Nanobody mutants against a bacterial Fido domain-containing protein

The target is a bacterial Fido domain-containing protein: MALGGSRTSNKNIGVDWVGIPVELRVLVDDLRYQLKNKSYPLDELAVRFHHRLVAVHPFVNGNGRHARLMTDILLLSQGEKRFSWGRAEDLIVKSPVRKKYISALRAADKLDYAPLLTFVKER

The starting nanobody, numbered sequentially along its chain: EVQLVESGGGLVQPGGSLRLSCAASGRLFNIAVMGWFRQAPGQEREFVALINRRGTGTDYSDSAKGRFTISRDNAKNTVYLQMNSLKPEDTGVYFCAAFDNVLFALPYWGQGTQVTVSS

Structure prediction before any mutation:
């Protein structure tokens, strides 16, 4: 048997979740604290989380896509709708919407989250 | 503590439809999001669709939008994936996933159900 102890279904053999970097664990712990203490409105908390997740690059290929998925999971878990992400069909391929997204991330690098907050809710 | 059992996979021709089911049991009170992922041979497991506990919020991958619909029946603790207009590139093992609040690092997974789209 492949069981070594408590055994159960949340052992994700061969999946991306094994070996999550320390940086991601710290980010998740911070998120948990911020949610509990209502440190920011949920939408602002979500964009700050997204920005940190992109910066850590925890999933090499498609890091922006995974970070957006995790952000949407966060919003869904709190009973909210996912972000529109600028109404983009694809933020990996070069496009005007992708340029706007990248520009918003650069503003967040300088602690200005307003462009990113506007972008993720844009129609 | 959480078990997920998928069913409804099978062989179907291109353009066909399948409906997958994921029956959840165990300690479900902390499960805030459930969804479907799929894995083709030699590929990484990829996101397909998500649904929150109330069924009011959903998310879809680009390849699923417009063709697949996720839904749930909370009385049965079951999540469904209606797959229409199936294409050969939809072939793979479909896994049900359950996420505990924001502890997405340790999702629960089912054993998977095979979907094969071939002429």
């Amino acid at each position: 048997m492949a069981l070594g102890g408590s055994r159960t279904s949340n052992k994700n053999i061969g999946v991306d979740w094994v070996g999550i970097p320390v940086e991601l664990r710290v980010l998740v712990d911070d998120l948990r604290y911020q949610l509990k203490n209502k440190s920011y409105p949920l939408d602002e908390l979500a964009v700050r989380f997204h920005h940190r997740l992109v910066a850590v690059h925890p999933f090499v290929n498609g890091n922006g896509r995974h970070a957006r998925l995790m952000t949407d999971i966060l919003l869904l878990s709190q009973g909210e709708k996912r972000f529109s992400w600028g109404r983009a069909e694809d933020l990996i391929v070069k496009s005007p919407v992708r340029k706007k997204y990248i520009s918003a991330l650069r503003a967040a690098d300088k602690l200005d989250y307003a462009p990113l907050l506007t972008f993720v809710k844009e129609r | 503590e959480v078990q997920l059992v998928e069913s409804g996979g099978g062989l179907v021709q291109p353009g066909g439809s399948l409906r997958l089911s994921c029956a959840a049991s165990g300690r479900l009170f902390n499960i805030a999001v459930m969804g479907w992922f799929r894995q083709a041979p030699g590929q990484e497991r990829e996101f397909v669709a998500l649904i929150n506990r109330r069924g009011t919020g959903t998310d879809y991958s680009d390849s699923a939008k417009g063709r697949f619909t996720i839904s749930r029946d909370n009385a049965k603790n079951t999540v469904y994936l209606q797959m229409n207009s199936l294409k050969p590139e939809d072939t793979g093992v479909y896994f049900c996933a359950a996420f505990d609040n924001v502890l997405f690092a340790l999702p629960y997974w089912g054993q998977g159900t095979q979907v094969t789209v071939s002429s």

Every structure and binding effect described here is computed rather than measured, and remains a prediction however plausible it seems.

Mutant 1. With L50F in CDR2 and F99R in CDR3 of the binder, computed binding goes down sharply. Originally L50 lies against target I73 and L76, and F99 also meets I73. The mutant cannot be placed reliably, so its contacts are unknown. Extra bulk or a charge on this hydrophobic patch could each be responsible, and the starting nanobody remains the working design.

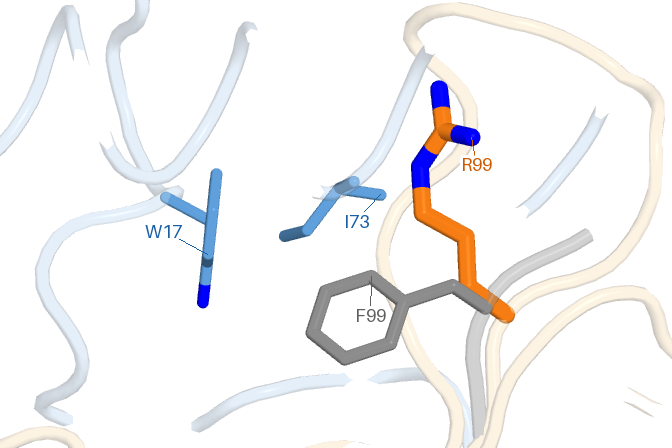
F99R overlaid on the earlier pose, with the old side chain gray, the new one orange, and target W17 and I73 blue. These views use one predicted model apiece and draw its polar contacts as dashes; a bond that most other predictions lack is treated as absent in the text.

Mutant 2. The CDR3 replacement P107A scores below the working design. Binder P107 has no stable contact with the target, yet with alanine there the binding pose becomes uncertain. Proline restricts the backbone, so its contribution may be to the shape of the loop.

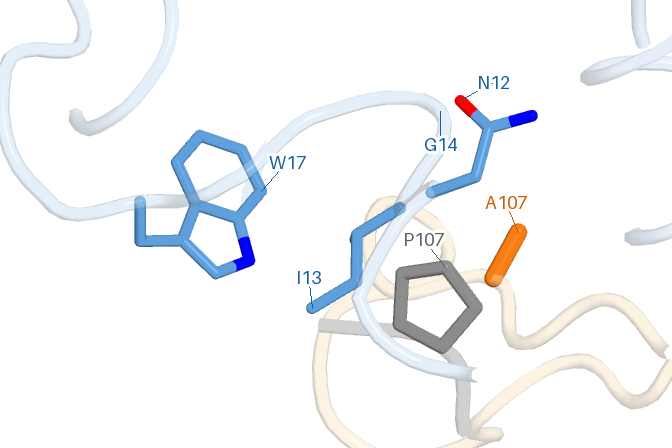
P107A with target N12, I13, G14 and W17.

Mutant 3. P107I leaves predicted affinity about level and is not kept. The pose moves, I107 and binder F99 gain contact with target M70, and binder F47 leaves target L69. Proline is thus not essential here; perhaps isoleucine makes up for its loss with packing that alanine is too small to supply.

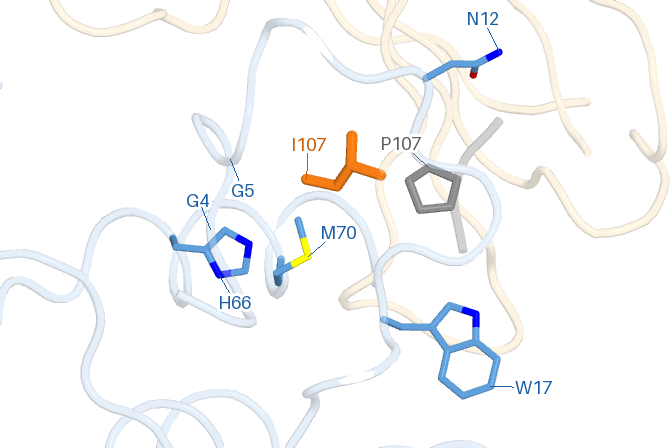
P107I with target residues including W17, H66 and M70.

Mutant 4. Pairing F104P with Y108D in CDR3 makes little difference to computed binding. F104 rests on target F49, whereas P104 meets target L31 in a shifted pose, so one hydrophobic contact may substitute for another. Binder position 108 has no lasting contact before or after.

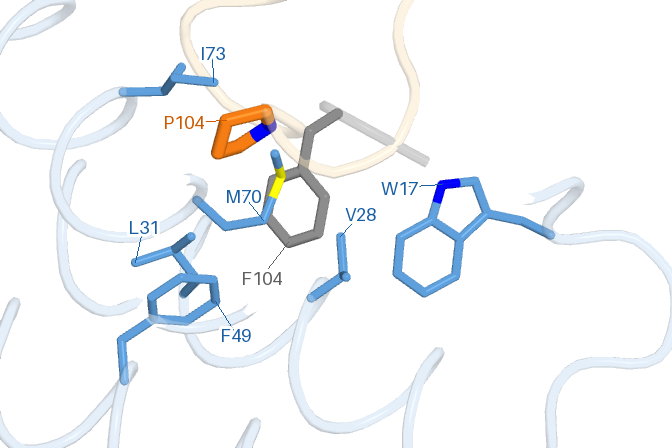
F104P with target residues including V28, L31 and F49.

Mutant 5. L103I, also in CDR3, scores on a par with the working design. Leucine lies against target R32, while isoleucine only grazes it as the pose moves. Close packing between these two residues appears to matter little.

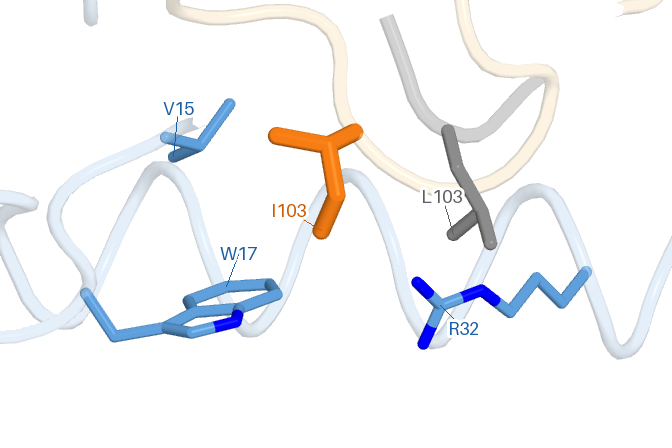
L103I with target V15, W17 and R32.

Mutant 6. With G57V in CDR2, predicted affinity rises. Glycine, having no side chain, hardly reaches target L76. In the adjusted pose, valine settles against target G79 and K81, in the loop just past that helix. A small branched side chain probably fills space that glycine leaves empty, and even lysine offers a hydrocarbon stretch to lean on. G57V joins the working design.

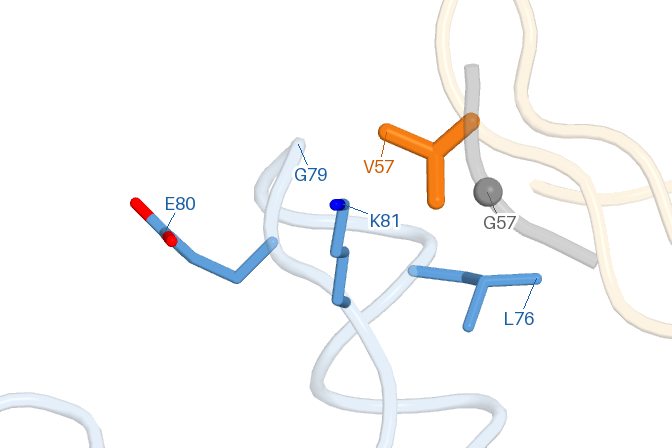
G57V with target L76, G79, E80 and K81.

Mutant 7. The CDR2 replacement N52Q is expected to hurt binding. Asparagine brushes target L76 and G79; glutamine also brushes S77 and Q78, but packs firmly against none of them, and the pose shifts. Both side chains end in an amide, so the extra length may simply position that group less well.

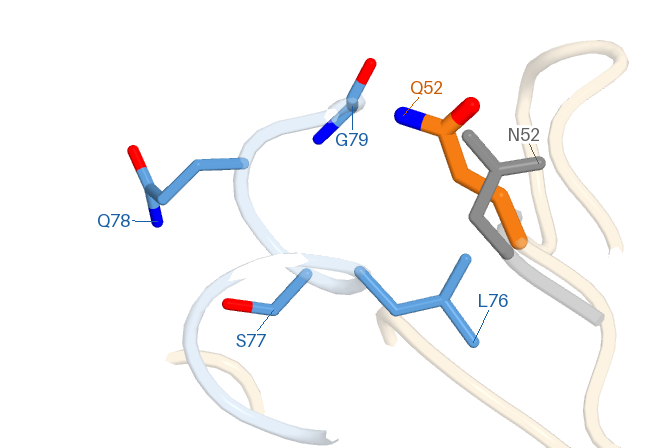
N52Q with target L76, S77, Q78 and G79.

Mutant 8. Combining A32P in CDR1 with F99L in CDR3 scores far below the working design. Binder position 32 stays against target S77. F99 spans target M70 and I73, but leucine keeps only I73, and binder F47 loses target L69 as the pose changes. Either reduced hydrophobic coverage or a proline-constrained CDR1 could account for the drop.

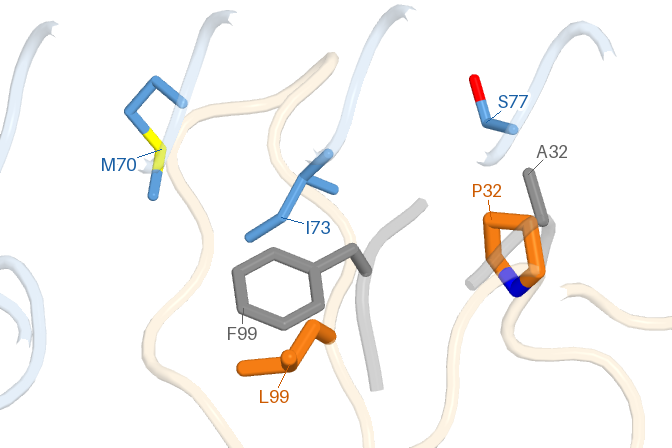
F99L and A32P with target M70, I73 and S77.

Mutant 9. When CDR3 takes N101E and L106F together, computed binding goes up markedly. N101 has no stable contact, while E101 lightly touches the oppositely charged target R32. L106 lies on target V15, W17 and I20, whereas F106 sits on I73 in a shifted pose. Binder F104 trades target I73 for V28 and F49, and binder F37 loses target L69. The loop may now fit the hydrophobic helical surface better, though neither replacement can be credited alone. Both join G57V in the working design.

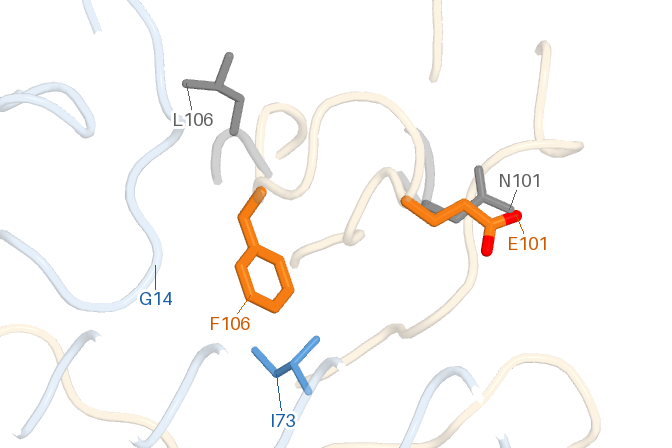
L106F and N101E with target G14 and I73, the old binder overlaid on the new pose.

Mutant 10. With F99Y and P107D in CDR3, predicted affinity falls steeply. Y99 keeps target I73 but exchanges M70 for S77. Unlike proline, D107 engages the target, through a backbone-to-backbone hydrogen bond with G5 and a salt bridge with R7. Meanwhile the pose moves, and binder F104 leaves target F49 and M70 for R32 and L35. The new polar contacts apparently do not repay the lost hydrophobic packing, although the share of each replacement is unknown.

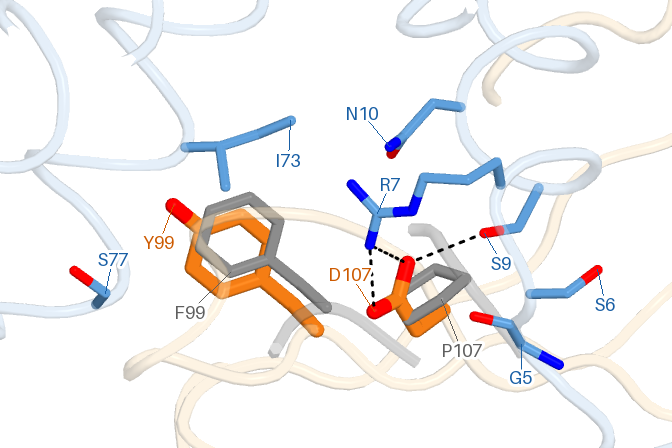
F99Y and P107D with target residues including G5, R7, I73 and S77.

Mutant 11. F99L on its own is expected to hurt binding badly. As in mutant 8, leucine holds target I73 but misses M70. Binder L50 and D59 also lose target L76, while binder N52 gains it and binder F104 gains target I73. This isolates position 99: being hydrophobic is not enough, and the reach of the flat phenyl ring seems to matter.

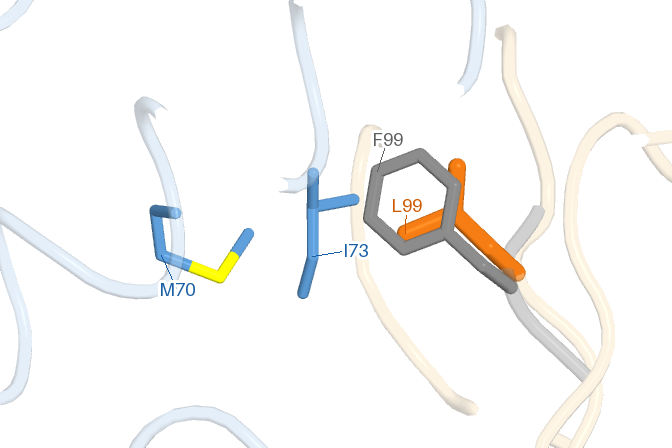
F99L with target M70 and I73.

Mutant 12. A32V in CDR1 leaves computed binding essentially unchanged. Alanine now only skims target S77, and valine makes fuller contact. Pressing more hydrocarbon against a small polar serine probably offers little, and the working design keeps alanine.

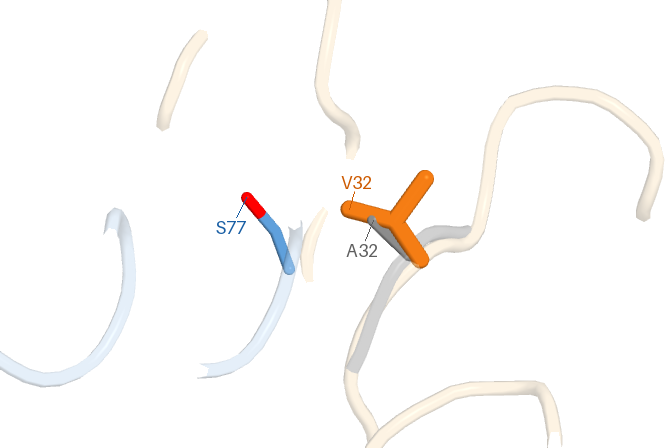
A32V with target S77.

Mutant 13. After the CDR3 replacement F106R, predicted affinity falls. Phenylalanine rests on target I73, while arginine makes only glancing contact with target W17. In the altered pose, binder D59 loses target L76 and binder F37 regains target L69. A flexible, charged side chain is probably a poor substitute for a ring beside isoleucine.

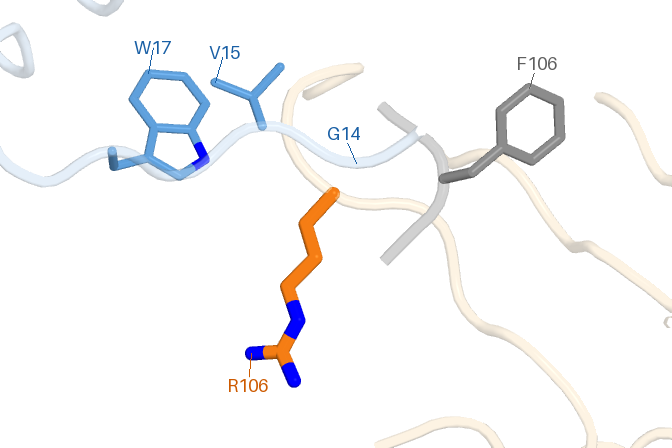
F106R with target G14, V15 and W17, the old binder overlaid on the new pose.

Mutant 14. A32V in CDR1 together with L103V in CDR3 scores about level with the working design. V32 again sits against target S77. L103 has no stable contact in this design, and V103 just brushes target W17, so neither position seems to contribute much.

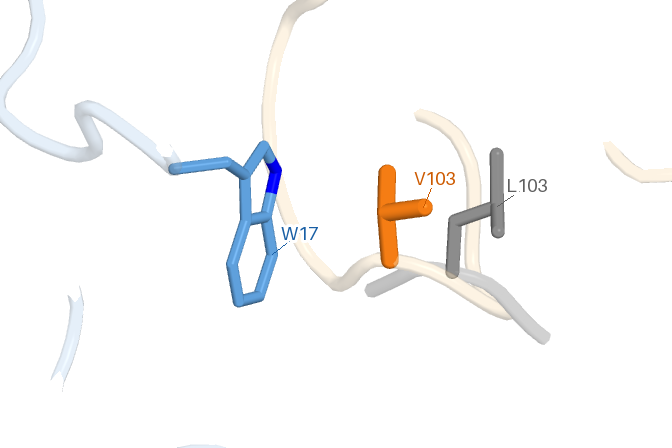
L103V with target W17.

Mutant 15. With I51H in CDR2, computed binding goes down a long way. Both residues scarcely touch target L76, so their direct contacts do not explain the result. Elsewhere, binder F99 loses target M70. This isoleucine commonly points into a nanobody's own core, and a polar ring there may disturb the support for the binding loops.

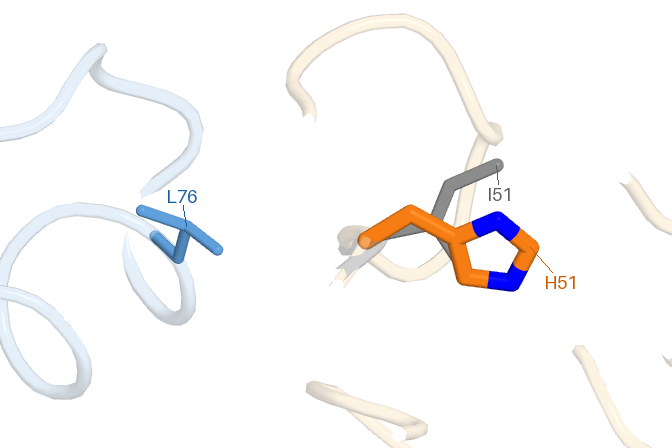
I51H with target L76.

Mutant 16. F104Y in CDR3 is expected neither to help nor to hurt binding. F104 nestles among target V28, L31, F49, M70 and L74. Tyrosine keeps all but L74 and adds a hydrogen bond to the backbone of M70. Gain and loss may cancel, since burying a hydroxyl also costs it its bonds to water.

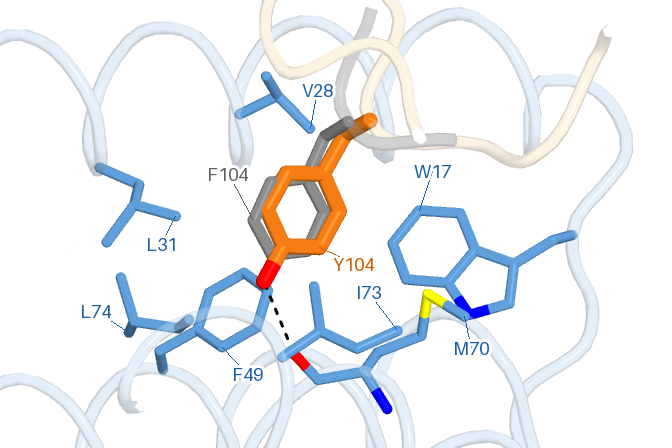
F104Y with target residues including V28, L31, F49, M70 and L74.

Mutant 17. L103I, now made in the current working design, holds predicted affinity roughly steady. The pose shifts, and isoleucine grazes target V28 where leucine has no lasting partner. This CDR3 position again looks indifferent to the choice of aliphatic side chain.

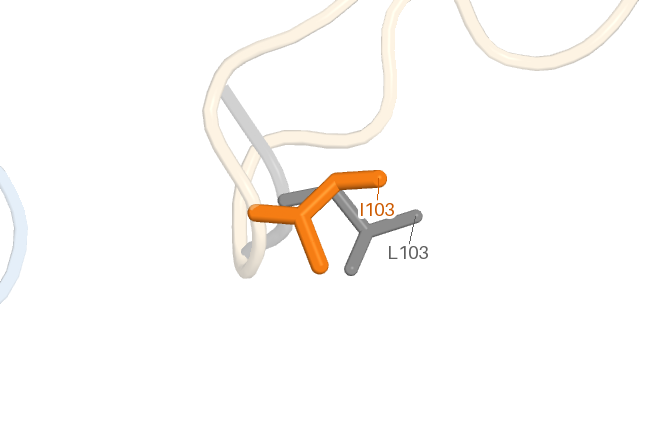
L103I, with no target residue near enough to be drawn.

Mutant 18. The CDR2 pair R53K and R54K scores much the same as the working design. Neither position contacts the target consistently, before or after, and both stay positive. Binder K65 is no longer close to the like-charged target R82, but this brings no evident benefit.

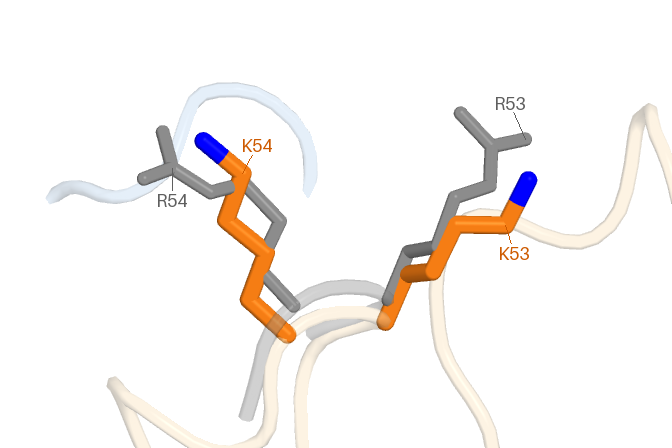
R53K and R54K, with no target residue near enough to be drawn.

The best design overall is mutant 9, which carries G57V, N101E and L106F. Its predicted binding is far better than that of the starting nanobody, and its interface is modelled with moderate confidence.

Its sequence is: EVQLVESGGGLVQPGGSLRLSCAASGRLFNIAVMGWFRQAPGQEREFVALINRRGTVTDYSDSAKGRFTISRDNAKNTVYLQMNSLKPEDTGVYFCAAFDEVLFAFPYWGQGTQVTVSS

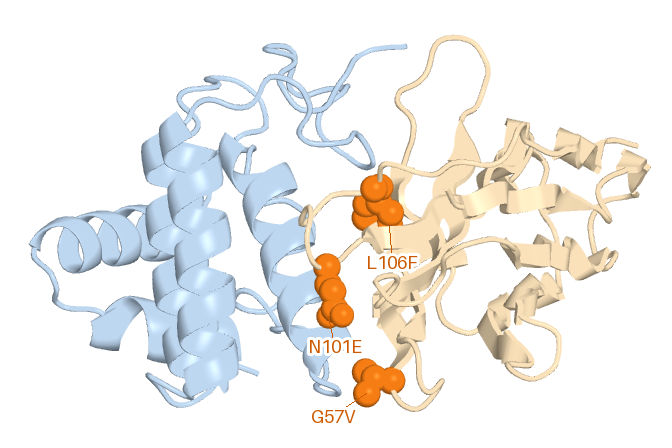
The final complex, with the target pale blue, the binder pale orange, and side chains that differ from the start as orange spheres.

Against this target, the predictions favor a binder that covers the hydrophobic helical surface around target M70, I73 and L76. In CDR3 they favor phenylalanine at binder position 99, spanning target M70 and I73. Leucine there is very costly, while tyrosine and arginine appear only in double mutants, both with much lower computed binding. Binder F106 adds a ring on target I73 and is preferred to arginine, though its original gain cannot be separated from that of binder E101, near target R32. Binder position 104 occupies the patch around target V28, L31 and F49, where phenylalanine and tyrosine serve about equally. In the starting pose, even a mutant with proline there is tolerated.

In CDR2, the predictions favor valine over glycine at 57, against the target loop from G79 to K81. They also favor the shorter amide of N52, which hydrogen-bonds to the backbone of target L76 in the final model, and isoleucine over histidine at 51. Binder V33, F37, F47 and L50 add hydrophobic packing, and binder D59 forms a salt bridge with target R82, but none of these is tested alone.

Conservative replacements at binder positions 32, 53, 54 and 103 change little. The predictions argue against shrinking binder F99, placing a positive charge at 106, lengthening N52, putting histidine at 51 or alanine at 107, and accepting new polar contacts at the expense of the central hydrophobic packing.